Designing a small binder for the head-tail adaptor protein

We begin with a tyrosine. It sits in a loop of the head-tail adaptor protein, and four side chains from the starting binder, a minibinder of 65 residues, gather around it. Close by lies a patch with a very different character, where a strand arginine and a helix lysine offer positive charge to whatever docks there. Proteins of this family help join the head of a bacteriophage to its tail.

The target, head-tail adaptor protein: MDAGKLDTRVEVRRLTKTADTYGGYTSTTATASTIWAYKRETSGDISQENGKRRRELDIELIVRQKTADTILNTDLLKIENVSGEYRINGKFESDYKYFTTIKATKID

The starting binder: SRIYRFVVEDDGKEIVFRVRVSKNATQFDIVYAGIKKLMETYGISEDDAVDHVMDAVEENLKDFQ

Here is the predicted structure of the unmutated complex.
């Protein structure tokens, strides 16, 4: 199988707040970029009863390090053909040199 | 083993080169071989070699979408 392949398309969704003339903010969410990632499900979900559901909730995305540097921890991730969005838990050193591991959890 | 052919651009100039990898090489193995070749044979810095190889890989992904 295609272990270690960058074939998952991910939208990086960014919230932008713009001050309005009334002392408040207008918020918009837009796609900041679209990136390629290697999607890897967490092995910890194997030990649990509903492992497939858990693997979809907690995921790892292996991305080019340069790409990871452009992603804000407050950005949301929308994976192509996967319902819902993911919040970023953190960015970590990857076992693949020149790549970064982003750990994310589905919001729902 | 098998041969993987790269076409990259460095400072506006096209570089075409090949790397030999195992028949079971993953995409990551091919990436590392390409980076090493650019550094050792063409004297390109590590940062630039990474950028050139990854740009080429991502361009091929776009072509399949």
């Amino acid at each position: 199988m295609d272990a270690g392949k960058l074939d998952t398309r991910v939208e990086v969704r960014r919230l932008t707040k713009t001050a309005d003339t009334y002392g408040g903010y207008t918020s918009t969410t837009a796609t900041a970029s679209t990136i390629w990632a290697y999607k890897r499900e967490t092995s910890g979900d194997i030990s649990q009863e509903n492992g497939k559901r858990r693997r979809e909730l907690d995921i790892e995305l292996i991305v080019r390090q340069k790409t990871a540097d452009t992603i804000l921890n407050t950005d949301l991730l929308k994976i192509e053909n996967v319902s819902g969005e993911y919040r970023i838990n953190g960015k970590f050193e990857s076992d693949y040199k020149y790549f970064t591991t982003i750990k994310a959890t589905k919001i729902d | 083993s098998r041969i993987y052919r790269f076409v990259v651009e460095d400072d506006g100039k096209e570089i075409v080169f090949r790397v030999r990898v195992s028949k079971n090489a993953t995409q990551f193995d091919i990436v590392y071989a390409g980076i090493k070749k650019l550094m050792e044979t063409y004297g390109i810095s590590e940062d630039d070699a990474v950028d050139h190889v990854m740009d080429a890989v991502e361009e091929n992904l776009k072509d399949f979408q």

The tyrosine is the target's Tyr98, and the binder's Tyr32, Ile35, Glu46 and Val50 surround it. The positive patch is the target's Arg64 and Lys66, faced by the binder's Asp51, Asp55 and Glu58. Between these regions, the binder's Phe28 lies on a greasy surface that includes the target's Tyr38, Ile62 and Phe99. Most of these binder residues come from two helices. Every structure here was predicted, every verdict on binding was computed from such predictions, and nothing was measured. At each step, a replacement was made in the parent sequence, meaning the best design so far.

The first step put isoleucine in place of Met54, in the second helix. The variant was expected to be a far weaker binder, and the parent sequence stayed as it was. Met54 had packed against the target's Arg64 and Phe99; with isoleucine, the model could not settle on a way for the binder to dock. Perhaps the shorter, branched side chain fills this spot less well than slender methionine.

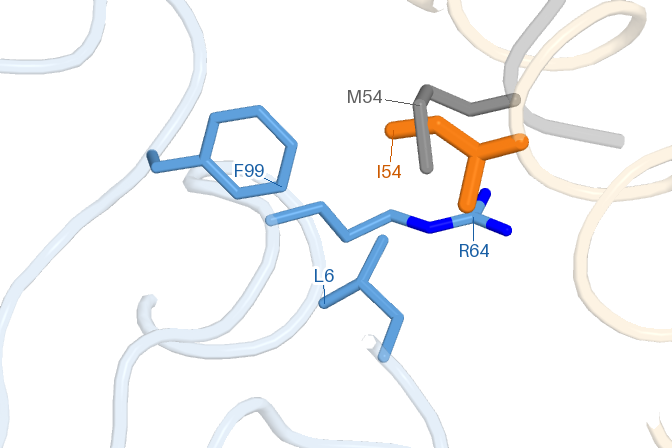
Close-up of isoleucine (orange) in place of Met54 (gray), with the target's Leu6, Arg64 and Phe99 in blue. The close-ups each come from a single predicted structure, whose polar contacts are dashed; some don't hold up in repeat predictions, and the text doesn't count them.

Next came isoleucine in place of Val31, in the first helix. The modelled interface improved, and this variant became the parent sequence. Val31 had made no lasting contact with the target, whereas Ile31 lightly touched the target's Tyr38 and Phe99. Nearby, the binder's Gln27 gained a hydrogen bond to Tyr38 and gave up its packing against the target's Lys5. The likely benefit is a little more greasy surface facing two aromatic rings.

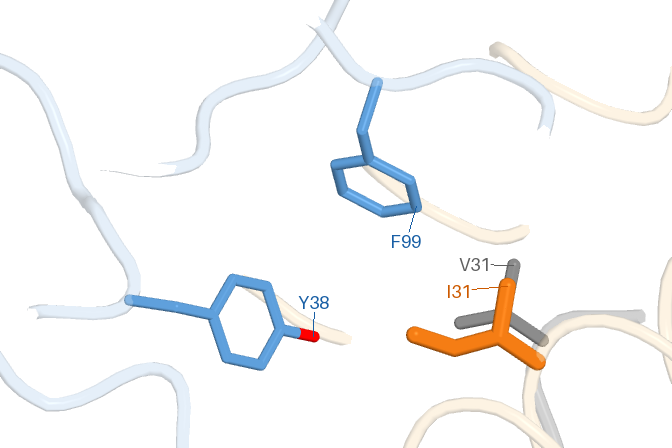
Close-up of isoleucine in place of Val31, with the target's Tyr38 and Phe99.

The following step returned to the second helix, with phenylalanine in place of Met54. The modelled interface deteriorated badly, so the parent sequence was kept. Yet Phe54 still packed against the target's Arg64 and Phe99, just as methionine had. Elsewhere, Gln27 lost its hydrogen bond to the target's Tyr38 and packed against Leu6 instead. The ring may be too bulky for the site, but the contacts alone don't account for so large a drop.

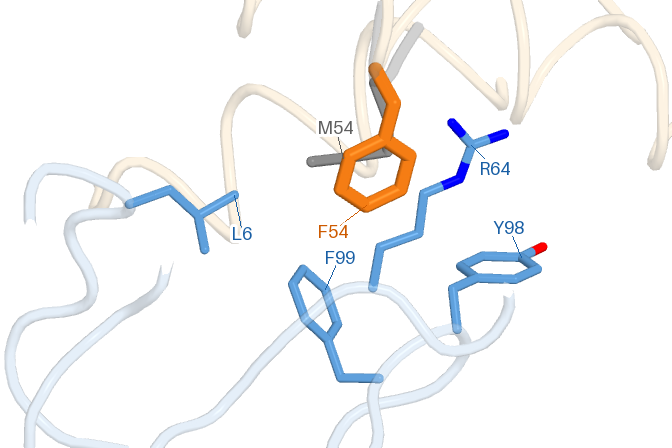
Close-up of phenylalanine in place of Met54, with the target's Leu6, Arg64, Tyr98 and Phe99.

Then valine was tried in place of Leu61, in the loop after the second helix. Predicted binding was about the same, and the parent sequence remained. Leu61 had packed against the target's Leu6 and Trp36; the smaller valine kept Trp36 and lost Leu6. Trimming this greasy side chain seems to be tolerated, presumably because valine still offers the tryptophan a nonpolar surface.

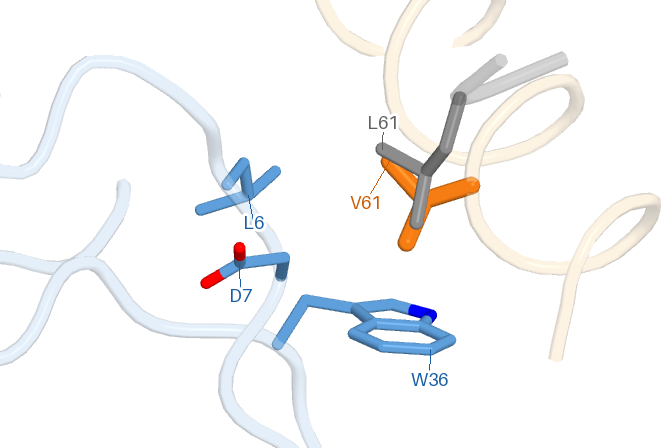
Close-up of valine in place of Leu61, with the target's Leu6, Asp7 and Trp36.

In the first helix, tryptophan went in place of Tyr32. This was expected to be a much weaker binder, and the parent sequence did not change. The tyrosine's side chain had made a hydrogen bond to the backbone of the target's Lys97 while packing against Lys97 and Tyr98. Trp32 held no lasting contact at all. Around it, Ile35 lost its packing against Tyr98 and Glu46 its hydrogen bond there, though Asp47 picked one up. The larger ring system probably doesn't fit where tyrosine did.

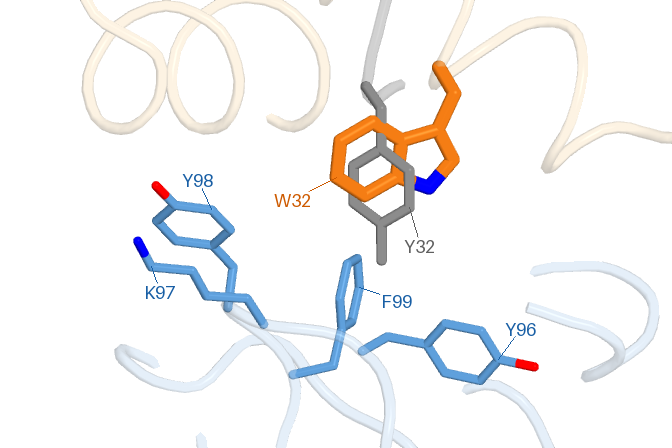
Close-up of tryptophan in place of Tyr32, with the target's Tyr96, Lys97, Tyr98 and Phe99.

A step at the neighboring position placed glutamine in place of Ile31. Predicted binding fell sharply, and isoleucine stayed in the parent sequence. Ile31 had only grazed the target's Tyr38 and Phe99, but the glutamine variant was not placed against the target with any confidence. A polar amide is probably a poor substitute for a greasy side chain beside those rings.

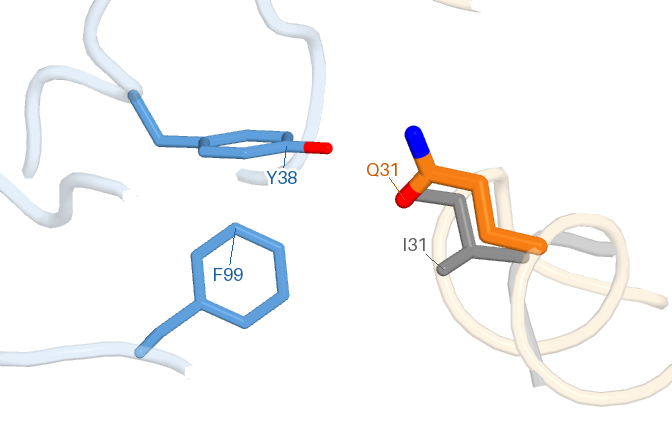
Close-up of glutamine in place of Ile31, laid onto the earlier design's pose, with the target's Tyr38 and Phe99.

Near the end of the second helix, tryptophan was put in place of Val57. The variant was expected to be a weaker binder, and the parent sequence carried on. Both side chains touched the target's Leu6 only lightly, so the extra bulk bought no new contact. Meanwhile Gln27 lost its hydrogen bond to the target's Tyr38, and Leu61 lost its packing against Leu6. Tryptophan's size may have disturbed these neighbors.

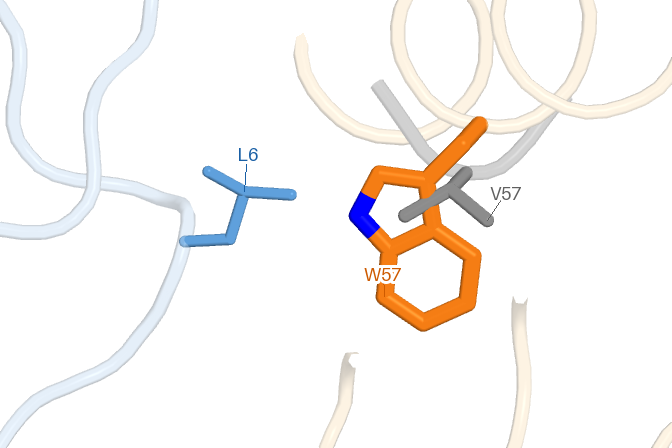
Close-up of tryptophan in place of Val57, with the target's Leu6.

One position along, arginine stood in place of Glu58. The modelled interface deteriorated greatly, and the glutamate was retained. Glu58 had formed a salt bridge with the target's Arg64 and packed against Trp36. With arginine there, no trustworthy docked arrangement emerged. Charge offers a simple reason: the replacement sets positive against positive where there had been an attraction.

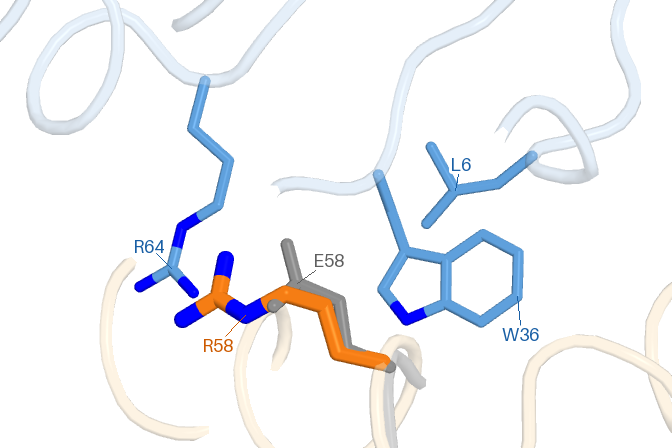
Close-up of arginine in place of Glu58, laid onto the earlier design's pose, with the target's Leu6, Trp36 and Arg64.

Isoleucine in place of Val50, also in the second helix, was the next replacement. It was expected to be a weaker binder, and the parent sequence was left alone. Valine and isoleucine both packed against the target's Tyr98, and no other contact was seen to change. The contacts therefore don't explain the result; slight crowding from the larger side chain is one possibility.

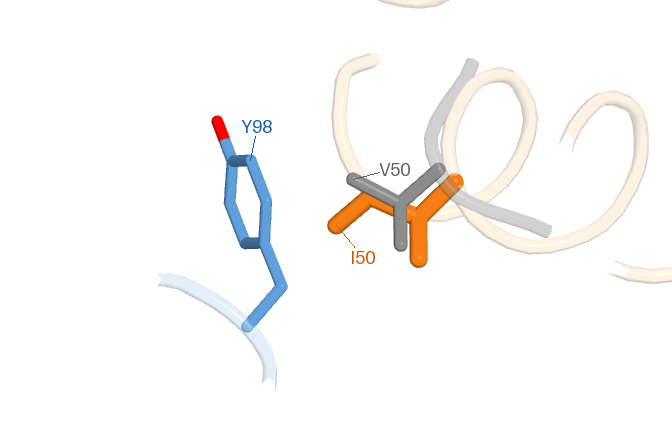
Close-up of isoleucine in place of Val50, with the target's Tyr98.

Position 54 came up again, this time with tryptophan in place of Met54. Once more the predicted binding was much weaker, and methionine stayed. Its packing against the target's Arg64 and Phe99 had no reliable counterpart, because the variant's docking could not be modelled with confidence. Excess bulk is a reasonable suspicion, as tryptophan is far larger than methionine.

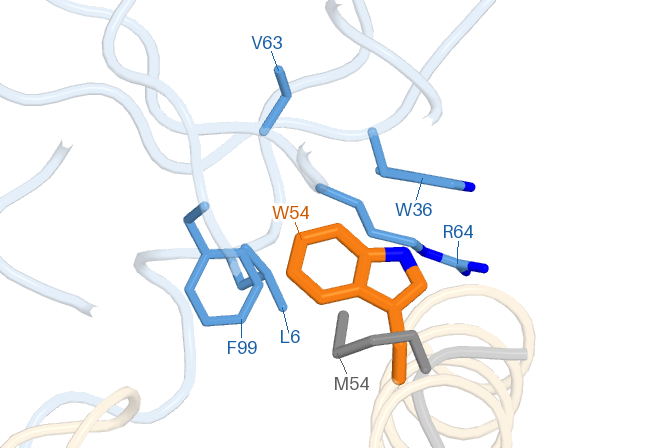
Close-up of tryptophan in place of Met54, with the target's Leu6, Trp36, Val63, Arg64 and Phe99.

Back in the first helix, the step was threonine in place of Ile35. The modelled interface deteriorated, and the parent sequence held. Thr35 still packed against the target's Tyr98, as Ile35 had. Ile31 now packed more firmly against Phe99, but Gln27 lost its hydrogen bond to Tyr38. Threonine resembles isoleucine in shape but is more polar, which may make it a less suitable partner for the tyrosine ring.

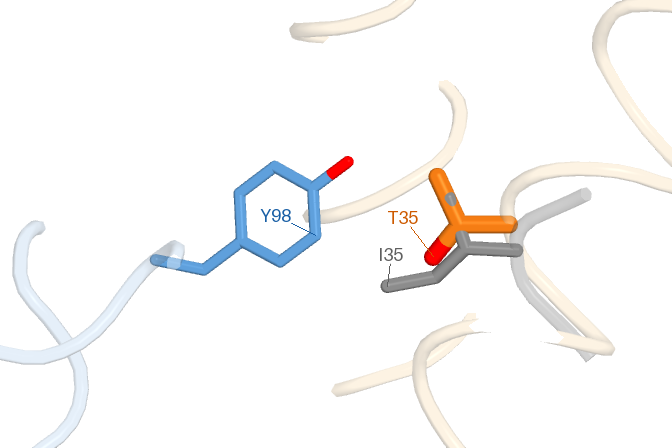
Close-up of threonine in place of Ile35, with the target's Tyr98.

At the start of that helix, valine was set in place of Gln27. This variant was expected to be a weaker binder, and glutamine remained. The side chain of Gln27 had made hydrogen bonds to the backbone of the target's Leu6 and to Tyr38. Val27 merely brushed Leu6, although the binder's Phe28 gained packing against Ile62. The plausible cause is that valine's side chain cannot form hydrogen bonds.

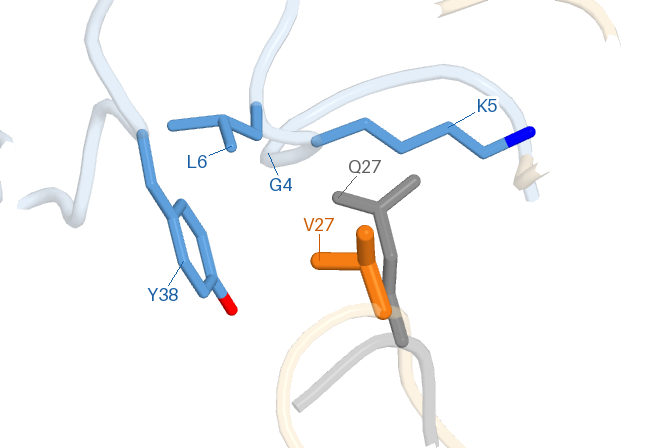
Close-up of valine in place of Gln27, with the target's Gly4, Lys5, Leu6 and Tyr38.

Alanine in place of Ile31 followed. Predicted binding was far weaker, and the parent sequence kept its isoleucine. The light touches on the target's Tyr38 and Phe99 gave way to a variant with no dependable docked position. Alanine is nonpolar but small, so it probably leaves too little greasy surface here.

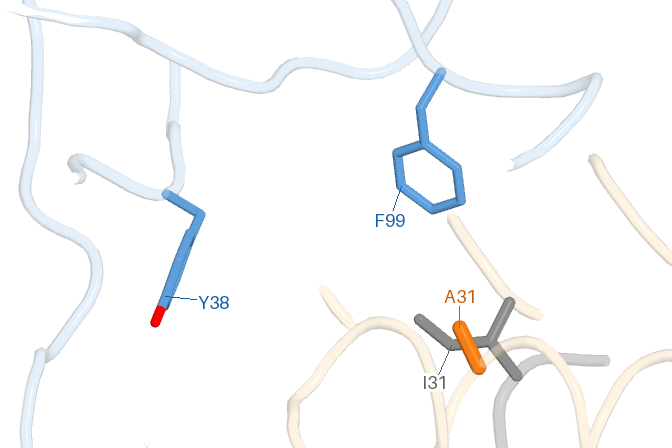
Close-up of alanine in place of Ile31, with the target's Tyr38 and Phe99.

The same kind of trimming was applied next door, with alanine in place of Phe28. The variant was expected to be a far weaker binder, and the phenylalanine was kept. Its ring had packed against three aromatic residues of the target, Tyr38, Tyr96 and Phe99. Without it, the model found no convincing way to dock the binder, which fits the loss of a large greasy surface.

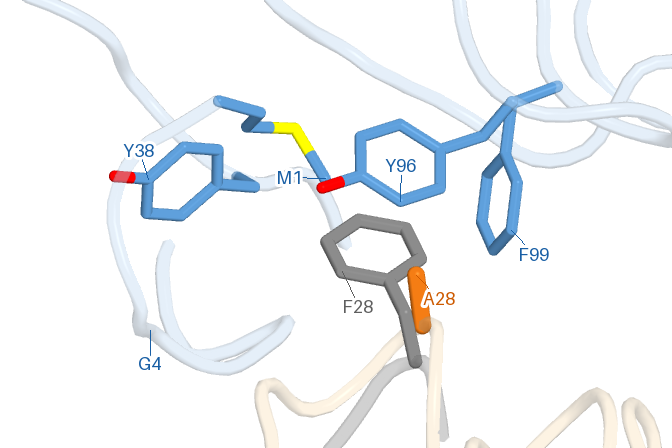
Close-up of alanine in place of Phe28, with the target's Met1, Gly4, Tyr38, Tyr96 and Phe99.

At the very end of the chain, asparagine was placed in place of Gln65. The modelled interface improved, and this became the parent sequence. Gln65 had only brushed the target's Leu6. Asn65 packed against Lys5 and made a hydrogen bond to it through its own backbone, while its side chain made another to the backbone of Leu6. The shorter amide side chain may simply suit this tail better.

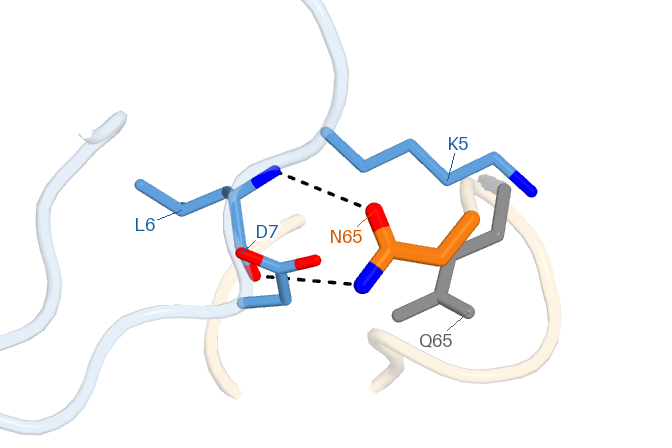
Close-up of asparagine in place of Gln65, with the target's Lys5, Leu6 and Asp7.

Another step at position 32 had phenylalanine in place of Tyr32. Predicted binding was essentially unchanged, and the parent sequence kept its tyrosine. Phe32 lost the hydrogen bond to the backbone of the target's Lys97, yet it packed against Tyr96 and Tyr98. This isolates the hydroxyl group: an aromatic ring of this size appears to matter more than the hydrogen bond.

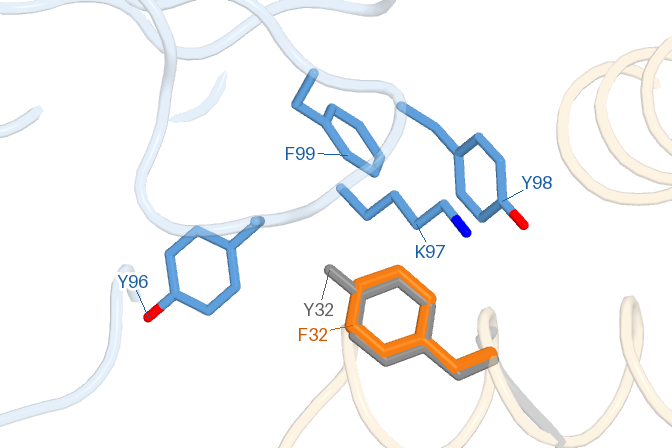
Close-up of phenylalanine in place of Tyr32, with the target's Tyr96, Lys97, Tyr98 and Phe99.

Methionine in place of Ile35 was then examined. The variant was expected to be a much weaker binder, and the parent sequence was unaltered. Where Ile35 had packed against the target's Tyr98, the methionine variant had no docked pose to rely on. Methionine is just as greasy, so the longer, unbranched shape is the likelier problem.

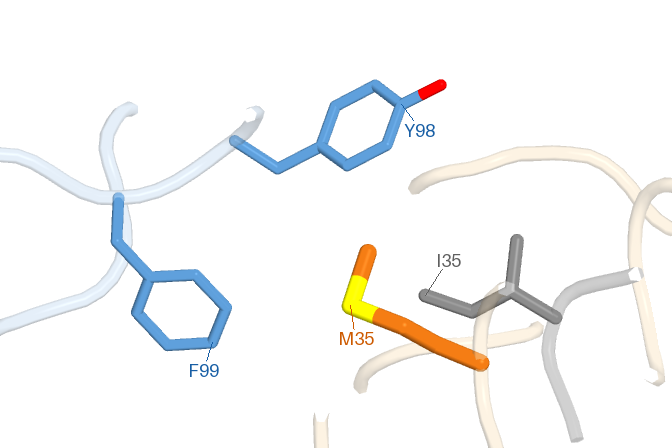
Close-up of methionine in place of Ile35, with the target's Tyr98 and Phe99.

Just before the first helix, isoleucine took its turn in place of Thr26. No real change in binding was predicted, and threonine stayed in the parent sequence. Thr26 had lightly touched the target's Met1 and Asp2; Ile26 lightly touched Tyr96 instead, while Phe28 lost its packing against Ala3. Weak contacts were exchanged at the edge of the interface, which may be why so little changed.

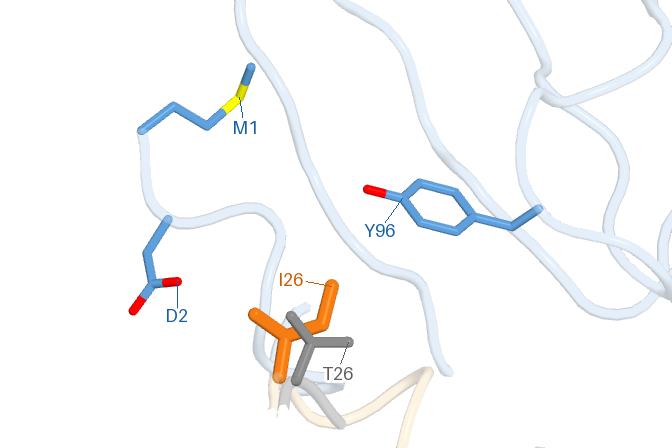
Close-up of isoleucine in place of Thr26, with the target's Met1, Asp2 and Tyr96.

The best design overall was therefore the starting binder with two replacements, isoleucine in place of Val31 and asparagine in place of Gln65. It was expected to be a far stronger binder than the start, and its docked arrangement was predicted with confidence.

The final binder: SRIYRFVVEDDGKEIVFRVRVSKNATQFDIIYAGIKKLMETYGISEDDAVDHVMDAVEENLKDFN

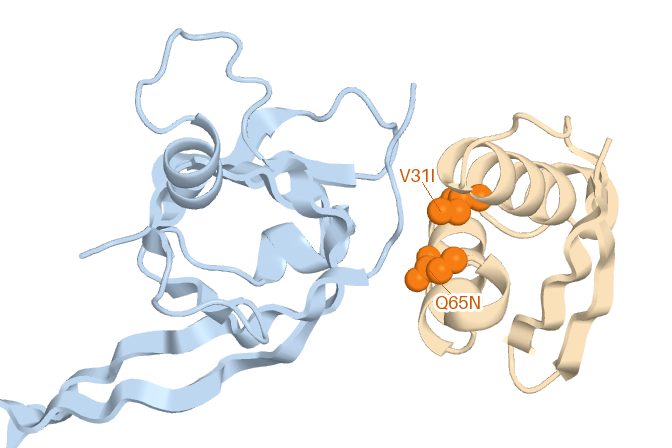
The whole final complex, with the target in pale blue, the binder in pale orange, and the side chains that differ from the start as orange spheres.

What, then, does this target want from a binder? For its aromatic surface, the predictions favor phenylalanine at 28 and isoleucine at 31, where valine did less well and alanine or glutamine much worse. Around the target's Tyr98, they favor isoleucine at 35, valine at 50, and a single aromatic ring at 32, either tyrosine or phenylalanine but not tryptophan. Methionine at 54 outdid isoleucine, phenylalanine and tryptophan, so a slender, flexible side chain seems to suit that spot, though the contacts never fully showed why.

Facing the target's Arg64, the predictions favor an acid at 58 and speak strongly against arginine. Asp51 and Asp55 have salt bridges there too, and Glu46 has one with Lys97; none of these was varied, so their value is inferred from contacts and charge alone. Near the target's Leu6, glutamine at 27 and asparagine at 65 were favored, both able to form hydrogen bonds. Gln27's bond to Tyr38 also vanished in several weaker variants, but other things changed with it, so its own share is uncertain.

Positions 26 and 61 tolerated the single replacement tried at each. The things to avoid are added bulk at 32, 54 and 57, lost greasy surface at 28 and 31, and positive charge opposite Arg64. One caution applies throughout: a side chain can keep its contacts and still be predicted to bind less well, as positions 50 and 54 showed.